# Recognition of a helical face of Cmr5 by a minibinder

A surface that mixes hydrocarbon with amides and positive charges poses a double problem: a partner must cover the nonpolar groups without stranding the polar ones. The helical site studied here, on the CRISPR type III-B/RAMP module-associated protein Cmr5 from Pseudomonadota, presented such a mixture.

Target sequence: MSKPTLEQQRAQDAWSRCGDYTKEDVNIVKGLPALIMNSGLMQVLAFCHGKKGANEKVAQHLRAWLAKRFEGTARAVDFEPFMQALLNAKPADYQAITAEAFAWLRWMRQMAPARNADKGG

Starting binder, 66 residues: MKREKIEILNYLRRRGLPRLIIIFEYLFENFDDFDDFVDDVIDEFGEIDDDFKDVKDFLKRVRRRR

In silico complex, binder last:
Amino acid sequence: MSKPTLEQQRAQDAWSRCGDYTKEDVNIVKGLPALIMNSGLMQVLAFCHGKKGANEKVAQHLRAWLAKRFEGTARAVDFEPFMQALLNAKPADYQAITAEAFAWLRWMRQMAPARNADKGG
Amino acid sequence: MKREKIEILNYLRRRGLPRLIIIFEYLFENFDDFDDFVDDVIDEFGEIDDDFKDVKDFLKRVRRRR
Repeated sequence: MSKPTLEQQRAQDAWSRCGDYTKEDVNIVKGLPALIMNSGLMQVLAFCHGKKGANEKVAQHLRAWLAKRFEGTARAVDFEPFMQALLNAKPADYQAITAEAFAWLRWMRQMAPARNADKGG
Repeated sequence: MKREKIEILNYLRRRGLPRLIIIFEYLFENFDDFDDFVDDVIDEFGEIDDDFKDVKDFLKRVRRRR
């Protein structure tokens, strides 16, 4: 059997994370790419952390995926060390992390509503 | 939300906000319910970015006319 492609890995992570998402969680994760496009990854992560609740839940899932993908740059999942890693990242690494955030969120915005539309099951 | 989409995009063009046009095209692809769009997304934009105030006010006027 061949290894899962990167797209398959993104999709699998998204599927596994969104299993218990409420409508609020789904709407938050669907809106994150727009917030990041407008305000940048760091500002959005800080915003979500300060709001707590569903915003922080979804942001933590994003940080966990990025930490898995970028172990050399951003290993930690917790907010403060993750933000320090982004602050210290070279511009190219920051751009790569941001691009990966968009790639993962592309799957989350599909998987989260799909998995939770049939919540009765 | 086709009618609201057209009105919003025309507003953004009149204001000369091309970055927001790209962002709003994304949002229209991902939100079908206009109340969810305003309540869950645009309100967060206004919380994170004070420069969004005029855009938020416009969107709330569009909702009132529905």

All structures were computed, and every effect reflected a model's assessment of the predicted interface rather than a measurement. Each design introduced mutations into the best binder so far, the baseline, and was compared with it.

## Contacts along the second and third helices

The first design combined Phe31→Tyr + Asp36→Ser + Ile48→Asn, and its predicted effect was negative. Binder Phe31 had rested on target Asn27, Lys30 and Gly31, Asp36 had paired with target Lys23, and Ile48 had packed against target Gln43, Val44 and Phe47. The mutations removed a charge and made nonpolar contacts more polar, but no reliable pose emerged to show what mattered.

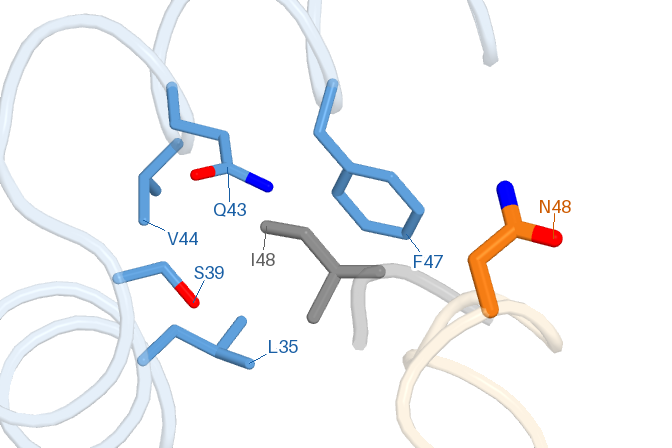
Ile48→Asn laid onto the baseline pose near target Gln43, Val44 and Phe47, with the old side chain gray, the new one orange and target residues blue. Only one of the repeated predictions is pictured each time, with dashes for its possible hydrogen bonds; the discussion ignores those that don't recur across predictions.

For Tyr26→Gln + Asn30→Leu + Glu44→Lys, the predicted effect was negative. Binder Tyr26 had covered target Pro33, Ala34 and Met37, while Asn30 and Glu44 had hydrogen-bonded to target Arg109 and Asn55, respectively. The new placement was uncertain, but leucine could not offer a side-chain hydrogen bond, and lysine may have been unwelcome near target Lys51.

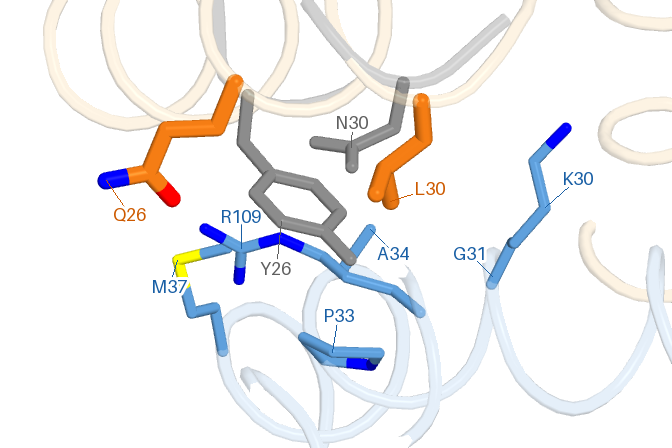
Tyr26→Gln + Asn30→Leu overlaid on the baseline beside target Lys30, Pro33, Met37 and Arg109.

Tyr26→Phe + Glu44→Asn + Asp49→Ser had a negative predicted effect. The design removed the tyrosine hydroxyl, the likely donor to the backbone of target Lys30, along with acids that had bonded to target Asn55 and Asn38. The complex was too uncertain to reveal any replacement contacts.

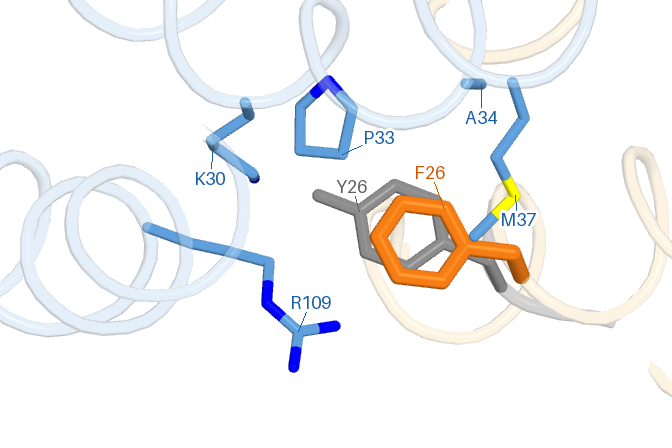
Tyr26→Phe beside target Lys30, Pro33, Ala34 and Met37.

With Arg19→Leu alone, the predicted effect was negative. Arginine had hydrogen-bonded to both the backbone and the side chain of target Asn38. Leucine's side chain could do neither, which may explain why the binder found no convincing position.

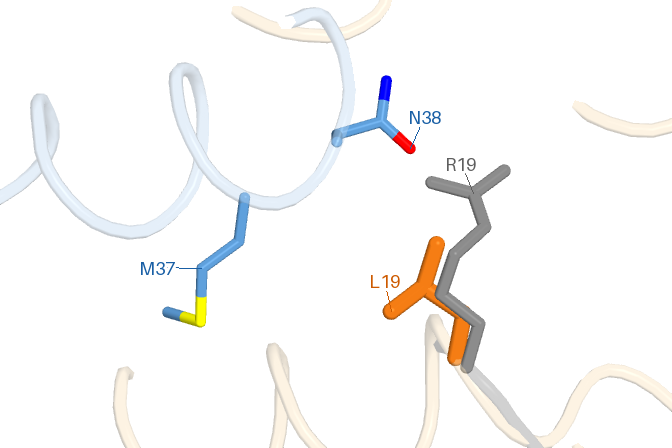
Arg19→Leu superimposed on the baseline near target Met37 and Asn38.

Ile48→Trp produced a negative predicted effect. The bulky indole perhaps fitted poorly where isoleucine had met target Gln43, Val44 and Phe47, although no dependable structure confirmed a clash.

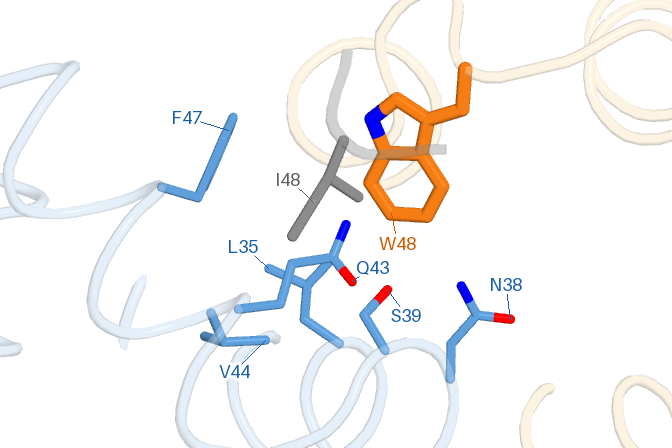
Ile48→Trp placed on the baseline pose among target Gln43, Val44 and Phe47.

The predicted effect of Glu44→Asn + Phe45→Tyr + Glu47→Gln + Ile48→Leu was negative. Binder Glu47 gave up the charge that had paired with target Lys51, and Phe45 gained a hydroxyl near target Ala34, Leu35 and Asn38. Side chains touching target Phe47 changed too, and the unresolved pose left the cause open.

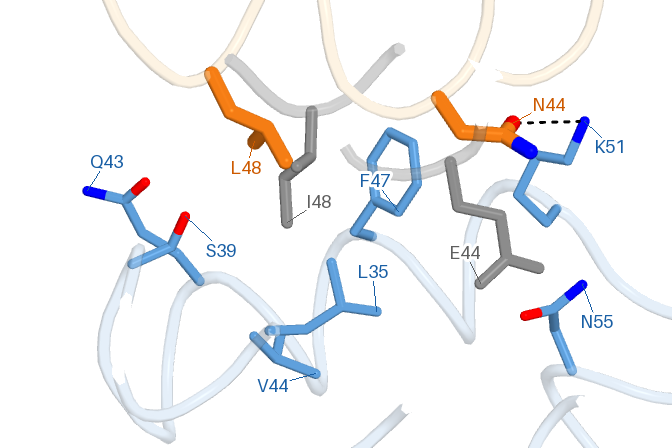
Ile48→Leu + Glu44→Asn near target Gln43, Phe47, Lys51 and Asn55.

Glu44→Trp + Phe45→Ser + Ile48→Trp was negative in its predicted effect. It added bulk around target Phe47 while removing the ring that had covered target Ala34 and Leu35. Crowding in one place and a gap in another were plausible, but the geometry remained doubtful.

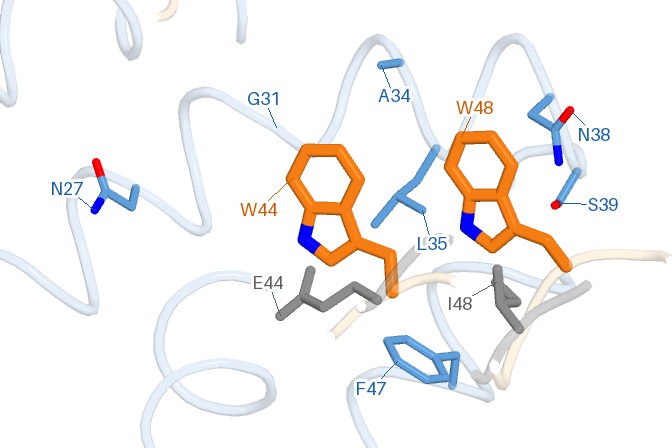
Ile48→Trp + Glu44→Trp overlaid on the baseline near target Gly31, Leu35 and Phe47.

## Around target Gly31 and Leu35

For Asp40→Phe, the predicted effect was large and positive. Aspartate had hydrogen-bonded to target Asn27, whereas phenylalanine lay against target Ile28, Gly31 and Leu35. Glycine, lacking a side chain, probably left a hollow between its aliphatic neighbours that suited a flat ring. Binder Glu44 also moved from target Phe47 to Ile28 and Leu35, and the backbone of binder Asp43 gained a hydrogen bond to target Lys51. This design became the baseline.

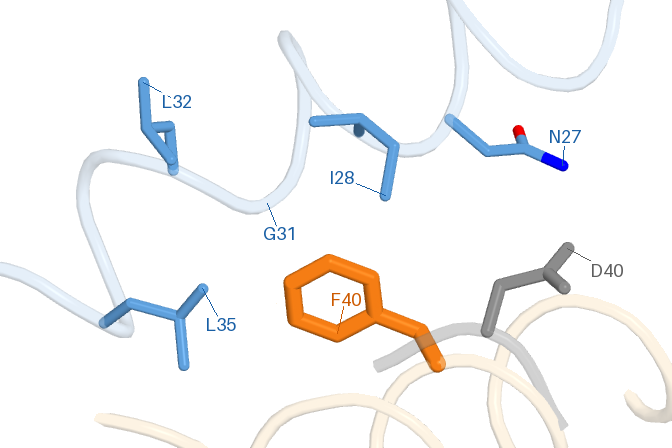
Asp40→Phe beside target Asn27, Ile28, Gly31 and Leu35.

Leu27→Ile + Asn30→His + Phe45→Tyr + Ile48→Val had a strongly negative predicted effect. It altered side chains against target Ala34, replaced the amide bonded to target Arg109 and shortened the group touching target Phe47. Though chemically modest, these changes together left no trustworthy pose.

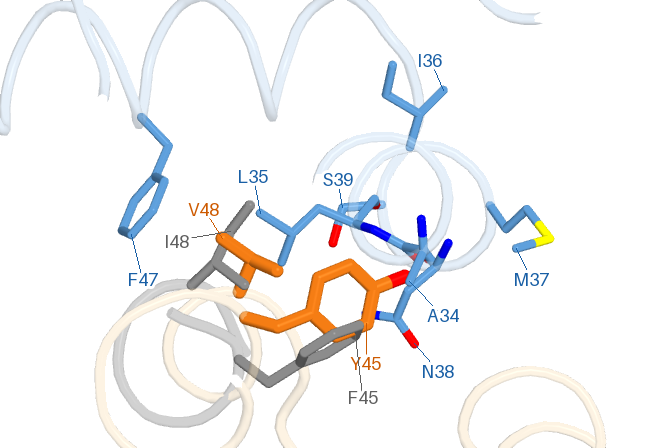
Ile48→Val + Phe45→Tyr laid onto the baseline near target Ala34, Leu35, Asn38 and Phe47.

With Leu20→Phe + Leu27→Lys + Asp43→Arg + Glu44→Asp, the predicted effect was sharply negative. Binder Leu20 had only grazed target Asn38, but Leu27 had covered target Ala34, and Glu44 had reached target Lys51 and Asn55. Adding positive charge opposite a lysine-rich face and shortening that acid could both have contributed; the new arrangement was undetermined.

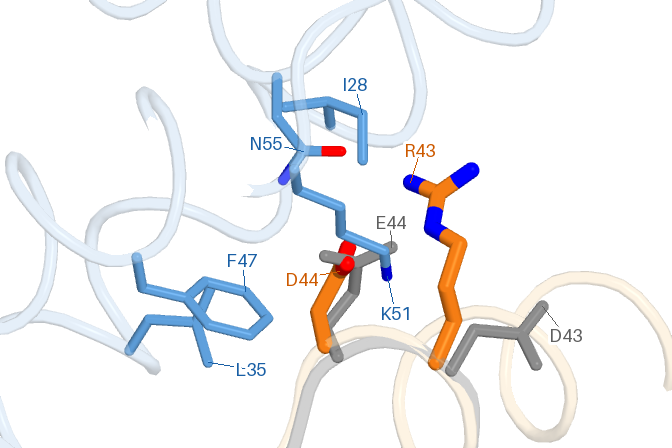
Glu44→Asp + Asp43→Arg superimposed on the baseline near target Ile28, Lys51 and Asn55.

Asp36→Leu + Phe40→Ala + Glu44→Asp + Phe52→Asp brought a large negative predicted effect. The binder lost the acid paired with target Lys23 and the rings lying on target Gly31, Leu35 and Asn38, while its acid facing target Lys51 became shorter. It could no longer be placed reliably, and these losses could not be separated.

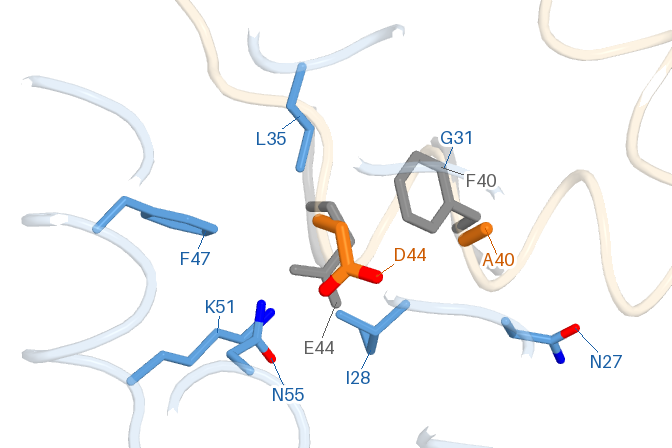
Glu44→Asp + Phe40→Ala overlaid on the baseline beside target Ile28, Gly31, Leu35 and Lys51.

The predicted effect of Tyr26→Glu + Ile48→Leu + Asp49→Ser + Phe52→Gly was positive. Binder Glu26 retained packing against target Pro33, Ala34 and Met37 and formed a salt bridge with target Arg109. Binder Asn30 now bonded to the backbone of target Lys30, as tyrosine had before. Leucine reached target Leu35 in place of Val44, serine preserved the hydrogen bond to target Asn38, and glycine made no lasting contact.

All four mutations entered the baseline, with none individually credited. Ile48→Leu and Asp49→Ser had each appeared in a losing combination, a reminder that a group's result need not apply to its members.

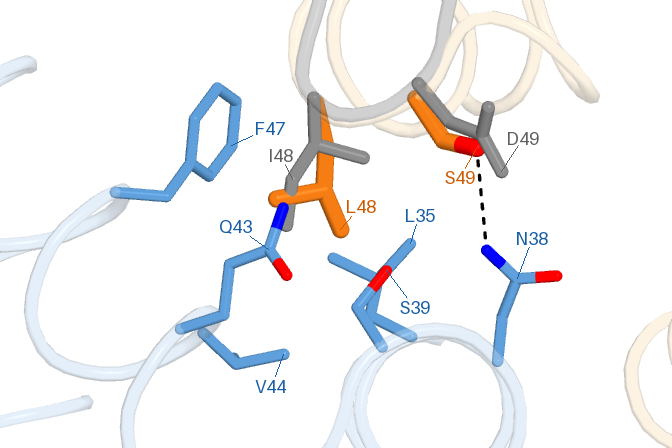
Ile48→Leu + Asp49→Ser beside target Leu35, Asn38, Gln43 and Phe47.

Phe40→Leu had a strongly negative predicted effect. Leucine still touched target Gly31 but no longer reached target Leu35, and binder Glu47 lost its salt bridge to target Lys51. Hydrophobicity alone seemed insufficient; the breadth of the ring probably mattered.

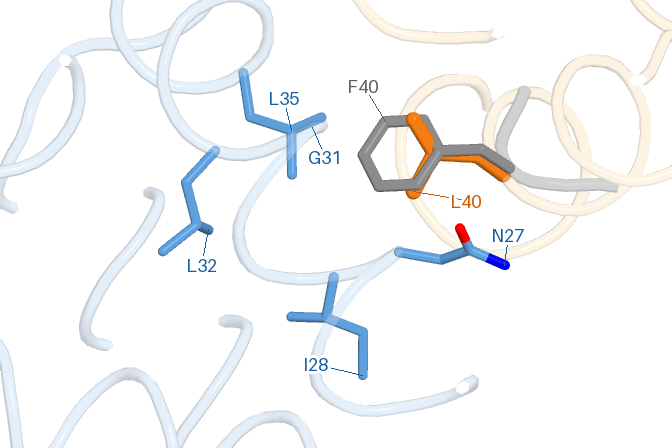
Phe40→Leu near target Ile28, Gly31 and Leu35.

For Leu27→Gln + Phe31→Ser + Asp51→Thr, the predicted effect was large and negative. Binder Asp51 had scarcely met target Asn38, whereas Leu27 had covered target Ala34 and Phe31 had covered target Asn27, Lys30 and Gly31. Loss of this nonpolar cover was a plausible cause, though no credible pose remained to inspect.

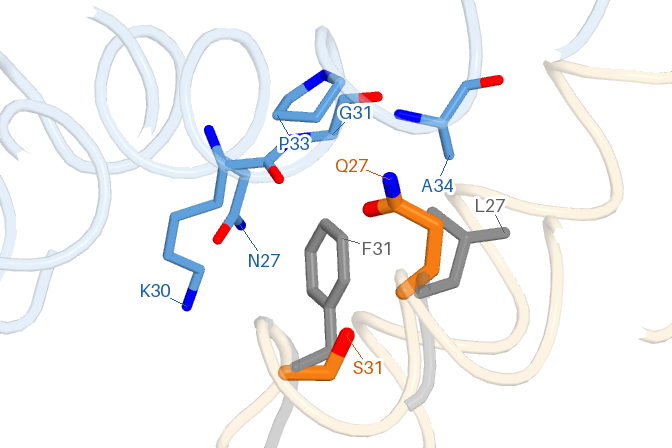
Leu27→Gln + Phe31→Ser placed on the baseline pose near target Asn27, Lys30, Gly31 and Ala34.

## The target's lysines and Asn38

Phe24→Ile + Glu25→Arg + Asp43→Asn had an essentially neutral predicted effect and was not kept. Binder positions 24 and 25 made no persistent target contact before or after. Position 43 bonded to target Lys51 through its backbone, which asparagine could also supply.

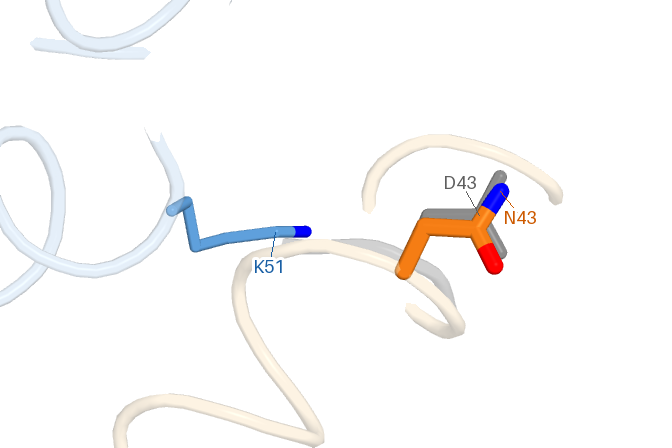
Asp43→Asn beside target Lys51.

With Asp36→Arg, the predicted effect was strongly negative. Aspartate had formed a salt bridge with target Lys23 and rested against target Asn27. Reversing the charge presumably turned attraction into repulsion, and the binder's position became uncertain.

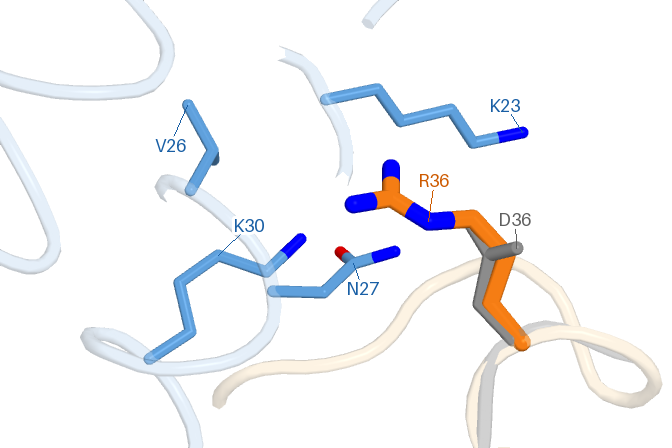
Asp36→Arg overlaid on the baseline near target Lys23, Asn27 and Lys30.

On its own, Asp43→Asn was about neutral in predicted effect, and the baseline stood. The backbone hydrogen bond to target Lys51 persisted, suggesting that this side chain's charge contributed little.

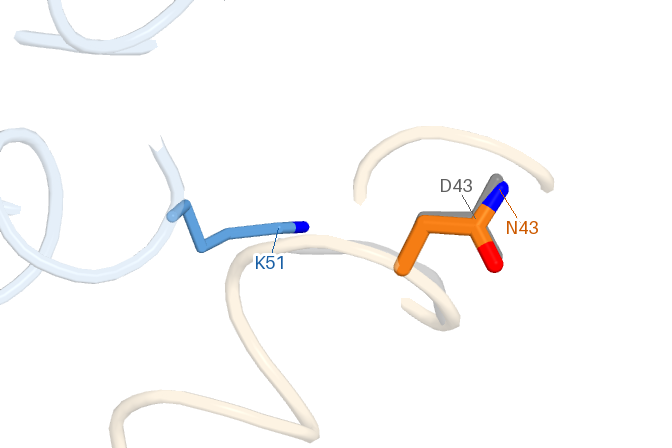
Asp43→Asn shown with target Lys51.

Ser49→His gave a large negative predicted effect. Serine's hydrogen bond to target Asn38 gave way to a glancing contact, binder Leu48 left target Ser39, and binder Glu47 lost its pairing with target Lys51. Since aspartate and serine had both made the hydrogen bond, this loop position appeared to suit a short polar group.

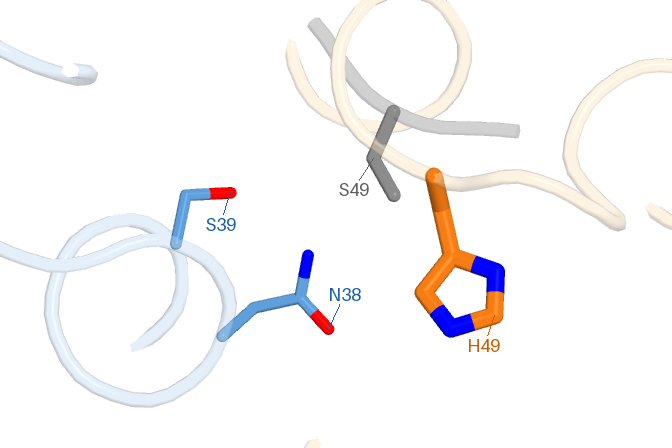
Ser49→His beside target Asn38 and Ser39.

For Ile22→Pro + Asp43→Asn + Asp54→Ile, the predicted effect was positive, and all three mutations were kept. Binder position 22 still only brushed target Met37, position 43 kept its backbone bond, and position 54 had no stable target contact. Elsewhere, binder Ile23 gained packing against target Ala34, while binder Arg19 lost its bond to the backbone of target Asn38. The neutrality of Asp43→Asn alone pointed toward the other mutations, but the contacts did not clearly explain the gain.

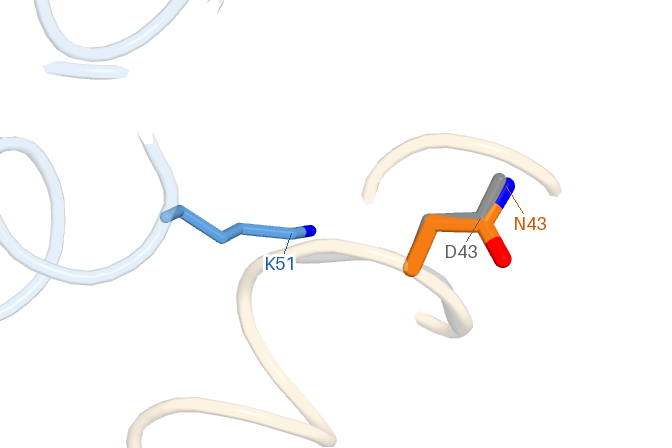
Asp43→Asn next to target Lys51.

## The interface as a whole

That last design was the best overall, with a confidently modelled interface and a large positive predicted effect relative to the start. It carried Ile22→Pro + Tyr26→Glu + Asp40→Phe + Asp43→Asn + Ile48→Leu + Asp49→Ser + Phe52→Gly + Asp54→Ile.

Final sequence: MKREKIEILNYLRRRGLPRLIPIFEELFENFDDFDDFVDFVINEFGELSDDGKIVKDFLKRVRRRR

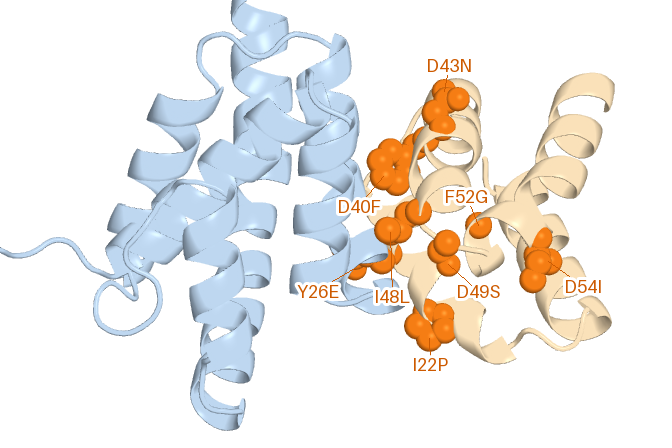
The final complex, with the target pale blue, the binder pale orange and side chains that differ from the start as orange spheres.

The predictions favored nonpolar cover over target Gly31, Ala34 and Leu35, most clearly from phenylalanine at binder position 40. Binder Ile23, Leu27, Phe31, Phe45 and Leu48 extended that cover, though their individual contributions were less firmly established. Around it, the favored binder had an acid at position 36 facing target Lys23 and a small hydrogen-bonding residue at 49 facing target Asn38. Binder Glu26 lay over target Pro33 and Met37, Asn30 bonded to target Lys30 and Arg109, and Glu44 reached target Lys51 and Asn55, but these positions were varied only in combinations.

The predictions disfavored aspartate or leucine at binder position 40, arginine at 36, tryptophan at 48, histidine at 49 and, in the starting design, leucine at 19. Overall, they pointed to a closely fitted nonpolar centre, bordered by acids and compact polar groups matched to the target's lysines and amides.